A nanobody against a G-type lysozyme inhibitor, change by change

How can one small protein surface satisfy a site that is greasy in one place and charged in the next? The target is a G-type lysozyme inhibitor from Pseudomonadota, and the site in question sets nonpolar residues (A73, F74, V89, P90) beside a string of acids (D86, D87, E102, D105, E122), with a lone base, R45, at one edge. A binder has to bury nonpolar surface against the first group, answer the charges of the second, and leave few charges unpaired.

Target sequence: MKPSAFLCAALLFAGLGSLHAEGVRKAIQFPKGQSSATLAASVVRGETDRYDITANAGQTMTVSISSKEENAAFTIYQPGYKSVVDDGVPTITGPTLAGAGEGEDAMKWEGPLPASGKYLIEVGGTRGSASYKLTVTIK

The binder is a nanobody, a single antibody domain that reaches its target mainly through three loops, CDR1, CDR2 and CDR3. Residues are numbered sequentially along each chain, not by an antibody scheme.

Starting nanobody: QVQLQESGGGLVQAGGSLRLSCAASGNIRSFKYVGWYRQAPGKEREFVAGIFQFGEYYADSVKGRFTISRDNAKNTVYLQMNSLKPEDTAVYYCAAIPRGSLEKYWGQGTQVTVSS

Predicted starting complex, target first:
């Protein structure tokens, strides 16, 4: 009998705090009149924190992450990404931003945005749990 | 071409531990996904544990007992299996999806037998 992976995927999409690989799920909003936001958080080993941010093609985005032991990193997916369940494991498919792709352990990214829509910034620890500050700027 | 080889299987008494390894060869690059699956005789293959980027995922039946980990320098993924039960008896397979691919590659399998 296959495990109830579909239920686990549904829980991850619902943003529930859980014992699965789900961390914080949050939309990044700038304070009124601002083009930047900084947040501080912690991500547990094996979990990911996920941040949505909406932007337009041609805007310049800067993303940086800092952590005391340089053990936090991010991946950025472009609008149109999909989260799907394959053999009971929720995965994300879709194009990433060059330099902030899967497995690149990016800590800084800057560049023009190729598309308008909702971007996903996925944060995780590269060596266990991590406390980090994430700064996102769009101009 | 990615080739995967499991090792570390064997016979163990209930309550015991084993560590499985999945080593990759061929045109090896960092994997975006590595997972462990198992198939008992007469049963369908089922998911056990997996790593997708930063996330670690477990089937409910093994959560808290099994731990998946990755050593990227060796292109090797481990499955630490503790508190083993007779119900864990199966052939264990690793599967991986290399970065830049949508295809899942499978190993040959390693037998784990848990006696009561």
């Amino acid at each position: 009998m296959k495990p109830s992976a579909f239920l686990c995927a549904a829980l991850l999409f619902a943003g529930l705090g859980s014992l699965h690989a789900e961390g914080v799920r949050k939309a990044i909003q700038f304070p009124k009149g601002q083009s930047s936001a900084t947040l501080a958080a912690s991500v547990v080993r094996g979990e990911t924190d996920r941040y949505d941010i909406t932007a337009n093609a041609g805007q310049t985005m800067t993303v940086s992450i800092s952590s005391k032991e340089e053990n936090a990193a991010f991946t950025i997916y472009q609008p149109g990404y999909k989260s799907v369940v394959d053999d009971g494991v929720p995965t994300i498919t879709g194009p990433t931003l060059a330099g902030a792709g899967e497995g690149e352990d990016a800590m800084k990214w800057e560049g023009p945005l190729p598309a308008s829509g909702k971007y996903l910034i996925e944060v995780g620890g590269t060596r266990g749990s991590a406390s980090y500050k994430l700064t996102v700027t769009i101009k | 071409q990615v080739q995967l080889q499991e090792s570390g299987g064997g016979l163990v008494q209930a309550g015991g531990s084993l560590r499985l390894s999945c080593a990759a060869s061929g045109n090896i690059r960092s994997f975006k996904y590595v997972g462990w699956y198992r198939q008992a005789p007469g049963k369908e293959r089922e998911f056990v544990a997996g790593i997708f980027q930063f996330g670690e995922y477990y089937a409910d039946s093994v959560k808290g007992r099994f731990t998946i980990s990755r050593d990227n320098a060796k292109n090797t993924v481990y499955l630490q299996m503790n508190s083993l039960k007779p119900e864990d008896t199966a052939v264990y397979y690793c599967a991986a999806i290399p970065r830049g691919s949508l295809e899942k590659y499978w190993g040959q399998g390693t037998q784990v037998t848990v006696s009561s």

No laboratory measurement stands behind what follows: the structures are computed, and each effect is called from a structure prediction model's score for the interface. In the starting model, CDR2 does much of the work. The binder's F54 sits against the target's T48, A73, V123 and G124, its E56 forms a salt bridge with the target's R45, and its Y57 rests on A21, V89 and P90. From CDR3, the binder's K104 pairs with the target's D86 and D87. Each candidate below alters the best design so far, called the template.

The first candidate is Y33L, in CDR1. What does trading an aromatic ring with a hydroxyl for a smaller, purely nonpolar side chain do?

Result: Y33L outperforms the starting design in silico and becomes the template. Both Y33 and L33 contact the target's V89, so the local partner is unchanged. The modelled pose shifts, and the binder's K32 gains a salt bridge with the target's E102, while F52 lets go of T91 and I92. A plausible reason is that leucine meets nonpolar V89 without having to bury a hydroxyl.

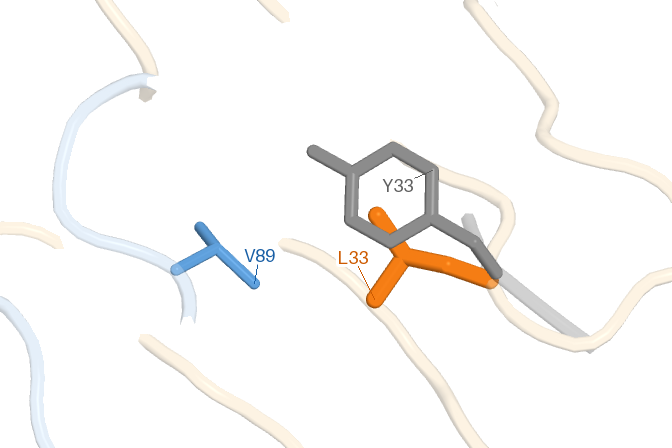
Y33L in CDR1, with the old side chain in gray, the new one in orange and the target's V89 in blue. Here and below, any dashes link polar atoms that lie close in one sampled model; only those that persist from model to model count as bonds in the text.

The next candidate is L102V, in CDR3. Does a slightly shorter nonpolar side chain serve as well?

Result: L102V performs about level with the template in silico, so L102 stays. L102 lies against the target's T93, and V102 has no steady contact. The pose shifts too: the binder's R29 gains a salt bridge with D105 and Y37 a hydrogen bond to D87, but K32 loses its salt bridge with E102. These gains and losses may roughly cancel.

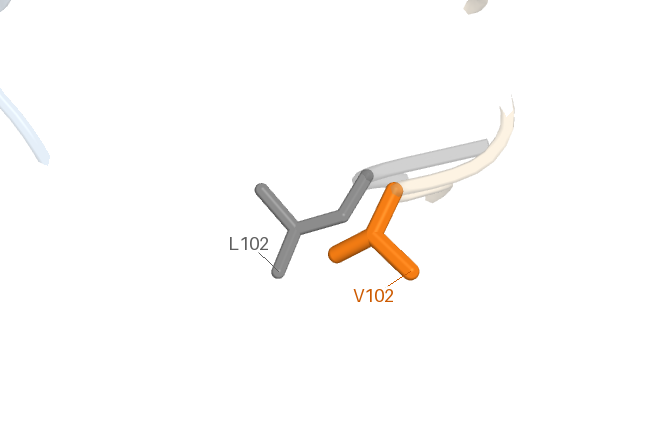
L102V in CDR3, with no target residue close enough to be drawn.

Now take E56D, in CDR2. The charge is kept and the side chain is one carbon shorter. Is charge all that matters here?

Result: E56D underperforms by a wide margin in silico, and E56 is kept. E56 holds a salt bridge with the target's R45. With D56 the model settles on no reliable pose, so there are no new contacts to compare. The likely inference is that the longer reach of glutamate matters as well as its charge.

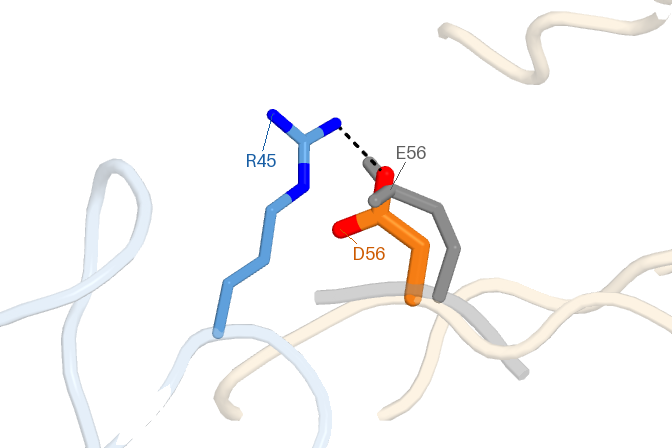
E56D in CDR2, with the target's R45.

F52P, also in CDR2, replaces a large, flexible aromatic side chain with a compact, rigid one. How does the template respond?

Result: the template is outperformed in silico, and F52P is carried forward. F52 leans on the target's G46, whereas P52 sits against V89. As the pose shifts, the binder's Y37 gains a hydrogen bond to D87 and L33 a contact with D86, while Q53 loses its hydrogen bond to D105. Compact, nonpolar proline probably suits nonpolar V89.

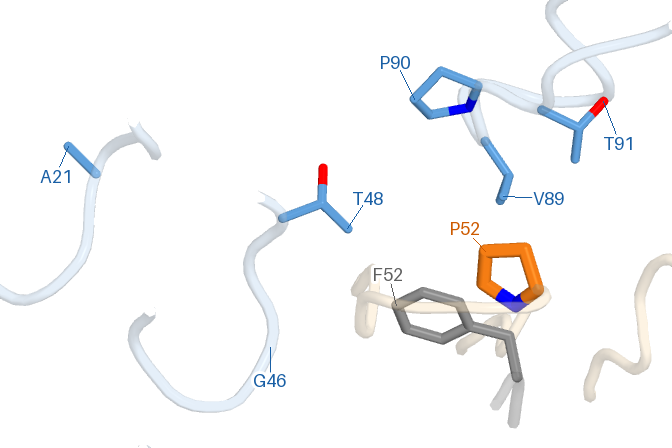
F52P in CDR2, with the target's A21, G46, T48, V89, P90 and T91.

At the far end of CDR2, the candidate is Y57L. Can a branched nonpolar side chain stand in for tyrosine?

Result: Y57L underperforms the template in silico, and Y57 remains. Y57 covers the target's V89 and P90, while L57 turns up against A21 and G46 in a shifted pose. The binder's R29 and Y37 both lose hydrogen bonds, to G103 and D87. Tyrosine's broad ring may simply cover the V89 and P90 surface better.

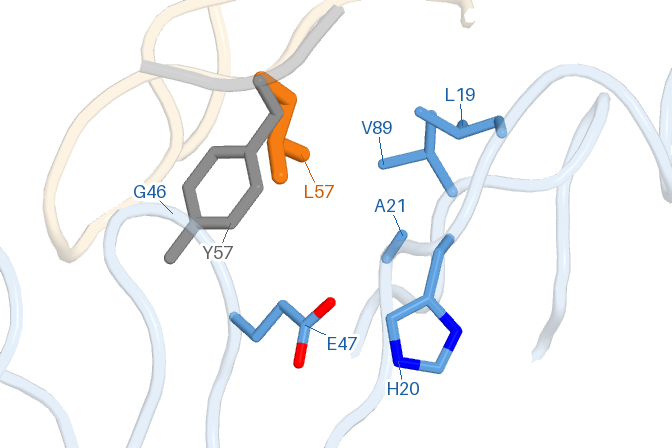
Y57L in CDR2, with the target's L19, H20, A21, G46, E47 and V89.

Three changes come together next: F54A in CDR2 with R99K and K104T in CDR3. What becomes of the interface when a large ring is cut to a methyl group, one base is swapped for another, and a second base is made neutral?

Result: F54A + R99K + K104T underperforms by a wide margin in silico, and none of the three is kept. F54 had touched the target's T48, A73, F74, E122, V123 and G124; A54 has no steady contact. K99 pairs with D86 where R99 had paired with E102, and T104 loses the salt bridges K104 made with D86 and D87. The whole pose differs, so the damage can't be assigned to one change, though lost nonpolar surface and lost charge pairing both fit.

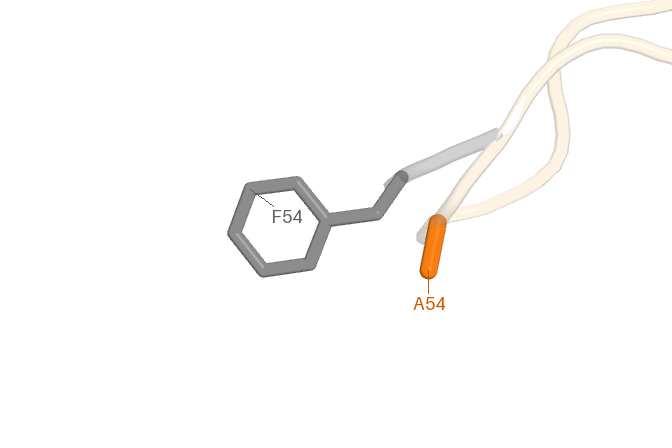
F54A in CDR2, with no target residue close enough to be drawn.

Another trio is R29H in CDR1 with F54S and E56L in CDR2. How does the template fare with a weaker base, a small polar residue and a neutral side chain at these places?

Result: R29H + F54S + E56L underperforms in silico, and the template stands. H29 and L56 have no steady contacts, and S54 only grazes the target's G94. Gone are R29's hydrogen bond to the backbone of G103, F54's nonpolar contacts, and E56's salt bridge with R45. The pose is again a different one, so the shares of blame stay unknown.

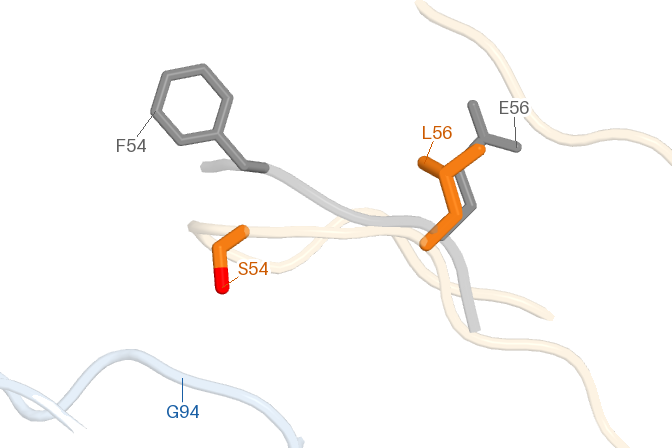
F54S and E56L in CDR2, with the target's G94.

The candidate R99L removes a positive charge from CDR3. On a site rich in acids, what is that worth?

Result: R99L outperforms the template in silico and is carried forward. R99 had both a salt bridge and packing with the target's E102, and L99 keeps only the packing. Elsewhere the binder's R29 swaps its hydrogen bond to G103 for a salt bridge with D105, and Y57 adds a contact with H20. The contacts don't clearly explain why losing a salt bridge should help.

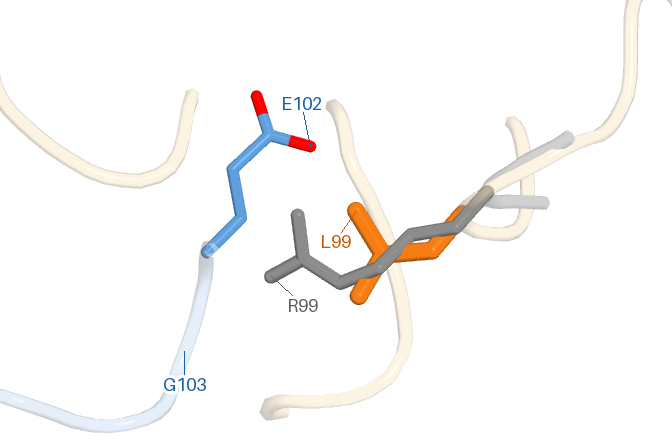
R99L in CDR3, with the target's E102 and G103.

L33E in CDR1 is now combined with F54I and Y57G in CDR2. What follows from placing an acid, a smaller nonpolar group and no side chain at all at these three positions?

Result: L33E + F54I + Y57G underperforms by a wide margin in silico, and all three are dropped. In the template, L33 touches the target's D86 and V89, F54 fills the area around A73 and F74, and Y57 covers H20, V89 and P90. The altered design gives no trustworthy pose. An acid at 33 would probably be repelled by nearby D86, but the trio doesn't show how much each change costs.

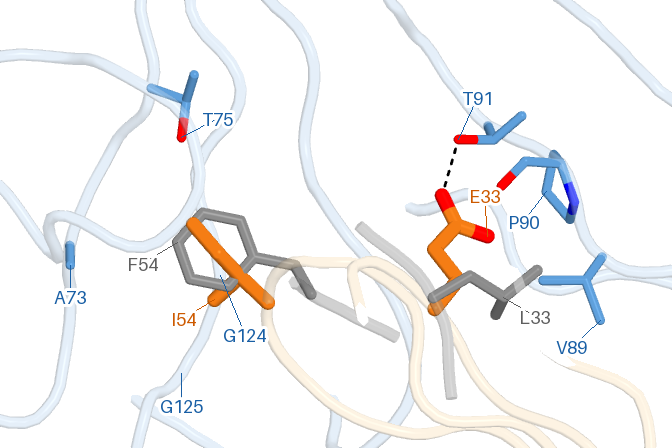
L33E and F54I, with the target's A73, T75, V89, P90, T91, G124 and G125.

Back in CDR3, the candidate is L99Y. Does a larger aromatic side chain improve on leucine?

Result: L99Y underperforms in silico, so L99 stays. Y99 actually touches more of the target, reaching G103 as well as E102, and the binder's Q53 trades a hydrogen bond to the backbone of G103 for one to T75. Nothing in these contacts accounts for the drop.

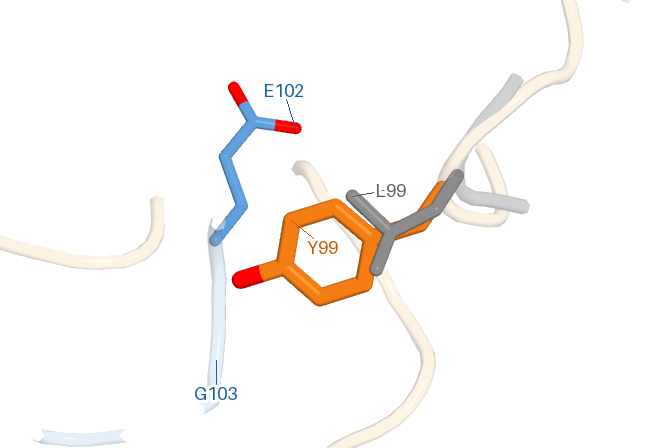
L99Y in CDR3, with the target's E102 and G103.

Next come P52V and E56P in CDR2 with I97H in CDR3. What does the template do when proline leaves one position, enters another, and a nonpolar residue turns polar?

Result: P52V + E56P + I97H underperforms by a wide margin in silico, and the template is unchanged. V52 loses P52's contact with the target's V89. P56 still touches R45 but has neither the salt bridge nor the backbone hydrogen bond with G46. H97, like I97, only brushes D86. Losing the charge at 56 is a reasonable suspect, but the three changes aren't separated.

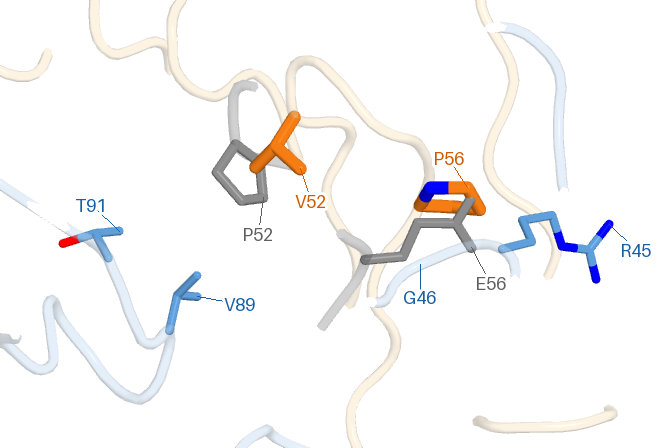
P52V and E56P in CDR2, with the target's R45, G46, V89 and T91.

E56D returns, this time on a template that also carries P52 and L99. Is the answer different in the new setting?

Result: it is not; E56D again underperforms by a wide margin in silico, and E56 stays. D56 does keep a salt bridge with the target's R45, but E56's packing on R45 and G46 and its backbone hydrogen bond with G46 disappear. The binder's R29 also loses its salt bridge with D105. The shorter acid seems able to keep the charge pair but not the closer fit around it.

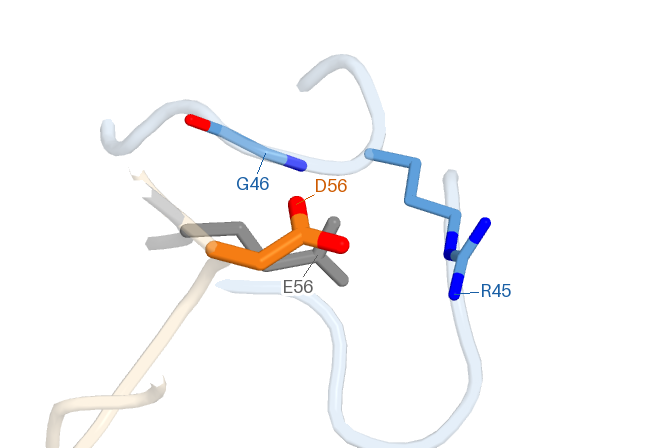
E56D in CDR2, with the target's R45 and G46.

G55I puts a bulky, branched side chain where CDR2 has none. Is there room for it?

Result: G55I underperforms by a wide margin in silico, and G55 is retained. G55 lies lightly against the target's G46, E47 and T48, and I55 yields no dependable pose. The probable reason is size: a residue already this close to the target leaves little space for bulk.

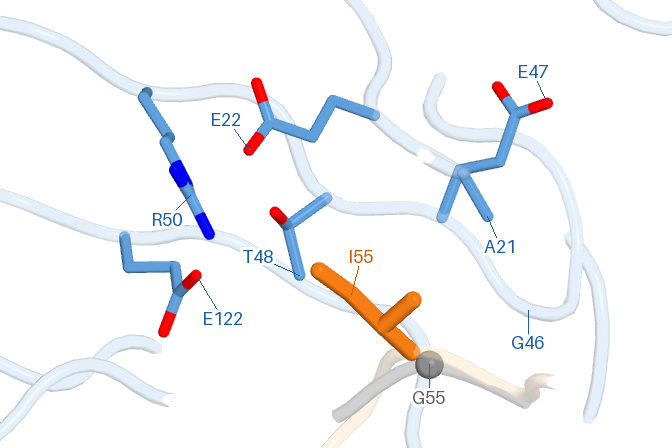
G55I in CDR2, with the target's A21, E22, G46, E47, T48, R50 and E122.

L33F brings an aromatic ring back to CDR1, without tyrosine's hydroxyl. Does the ring help?

Result: L33F underperforms by a wide margin in silico, and L33 stays. F33 still meets the target's V89 but no longer D86. Its neighbor K32 loses a salt bridge with E102 and a hydrogen bond to the backbone of I92. The larger ring may disturb its surroundings more than it adds.

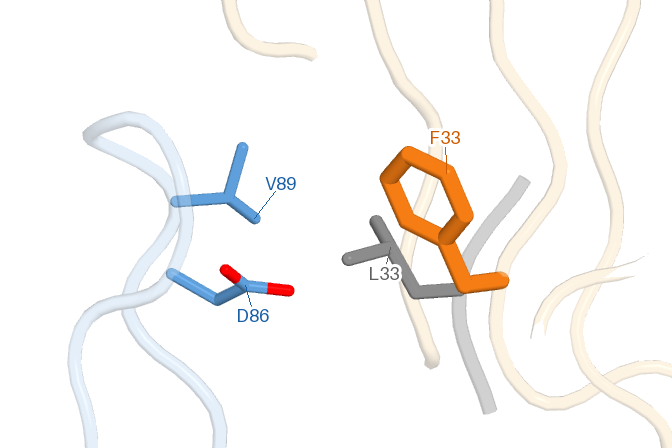
L33F in CDR1, with the target's D86 and V89.

The following candidate joins K32I in CDR1, G55S in CDR2 and I97V in CDR3. What is the net effect of removing a charge, adding a small hydroxyl and trimming a nonpolar side chain?

Result: K32I + G55S + I97V outperforms the template in silico, and all three are carried forward. I32 rests on the target's E102 but gives up K32's salt bridge there. V97 has no steady contact. S55 gains the most: its side chain hydrogen-bonds to T48 and to the backbones of A21 and T48, and its own backbone also bonds to T48. A small polar residue plausibly suits this spot, though the trio alone can't give it the credit.

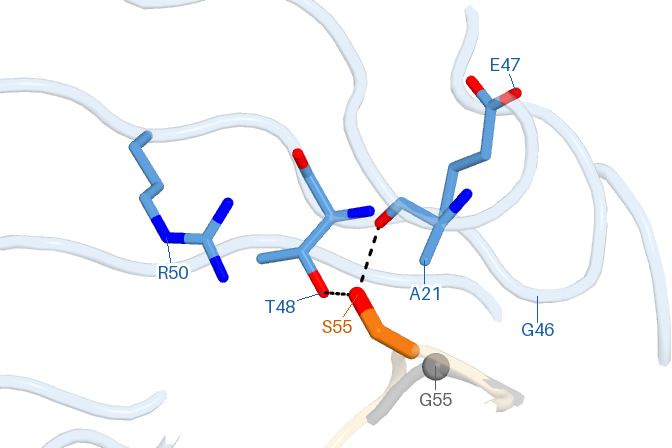
G55S in CDR2, with the target's A21, G46, E47, T48 and R50.

S55G takes only that serine back to glycine, leaving I32 and V97 in place. How much of the template rests on it?

Result: a great deal, since S55G underperforms by a wide margin in silico, and S55 is kept. The hydrogen bonds to the target's A21 and T48 vanish, leaving light touches on G46, E47 and T48. The binder's N72 also loses its hydrogen bond to D105. This isolates the serine: beside I32 and V97, its small hydroxyl appears to matter.

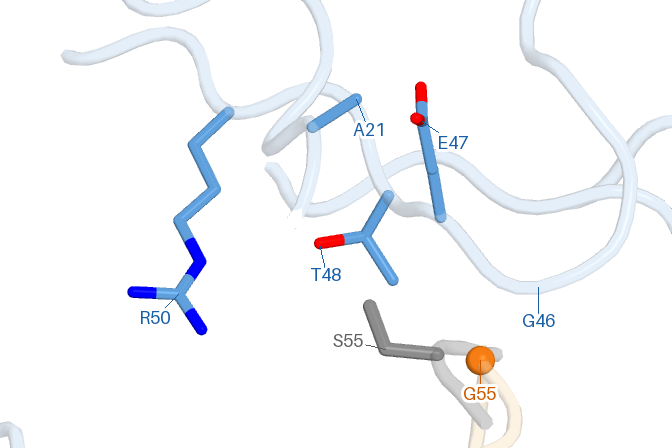
S55G in CDR2, with the target's A21, G46, E47, T48 and R50.

The last candidate is L99H, in CDR3. Does a polar ring do better or worse than leucine?

Result: neither, as L99H draws level with the template in silico, and L99 stays. Both residues only skim the target's E102, and the binder's G100 gains a backbone hydrogen bond with G94. With so little contact at 99, there may be little to win or lose.

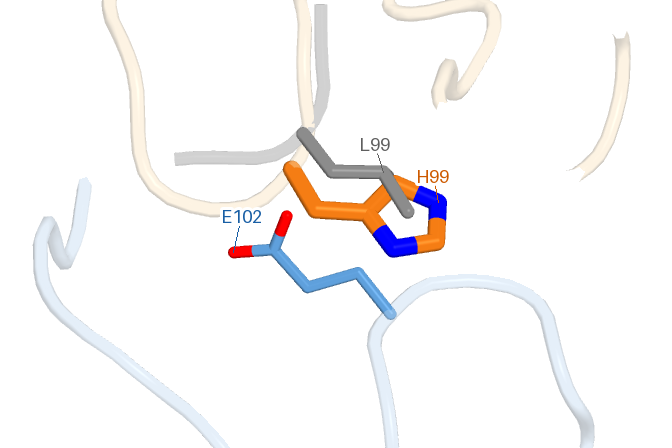
L99H in CDR3, with the target's E102.

The best design therefore carries K32I, Y33L, F52P, G55S, I97V and R99L, and it outperforms the starting nanobody by a wide margin in silico.

Final nanobody: QVQLQESGGGLVQAGGSLRLSCAASGNIRSFILVGWYRQAPGKEREFVAGIPQFSEYYADSVKGRFTISRDNAKNTVYLQMNSLKPEDTAVYYCAAVPLGSLEKYWGQGTQVTVSS

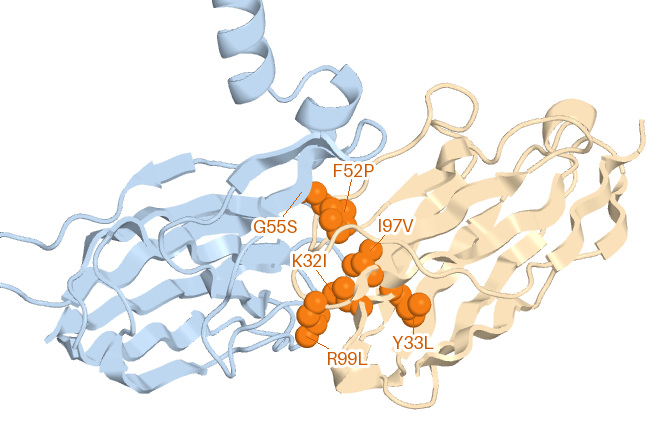
The whole final complex, with the target in pale blue, the binder in pale orange and the side chains that differ from the start as orange spheres.

What does this target want from a binder? The predictions favor a CDR2 that does most of the holding. Position 56 needs glutamate, long enough to pair with the target's R45 and stay close to G46; aspartate fails badly twice, and proline and leucine appear only in groups that lose. Position 55 wants serine, small and polar, facing A21 and T48; isoleucine is far worse, and so is glycine once serine is in place. Tyrosine at 57 is favored over leucine for covering V89 and P90. Phenylalanine at 54 fills the nonpolar area around A73, F74 and V123, and every group that replaces it loses, though no single change proves its worth. Proline at 52 is favored over phenylalanine.

In CDR1, leucine at 33 is favored over both tyrosine and phenylalanine, even though it has no listed contact in the final model. In CDR3, K104 pairs with D86 and D87, but its loss is tested only within a group. Position 99 is more forgiving: leucine is favored over arginine and tyrosine, and histidine is its equal. At 102, leucine and valine are level.

The things to avoid are bulk at 55, a shortened acid at 56, and an aromatic ring at 33. An acid at 33, facing D86, also looks unwise, though it was tried only in company. Finally, a salt bridge is no guarantee of gain: the predictions favor R99L although it gives one up.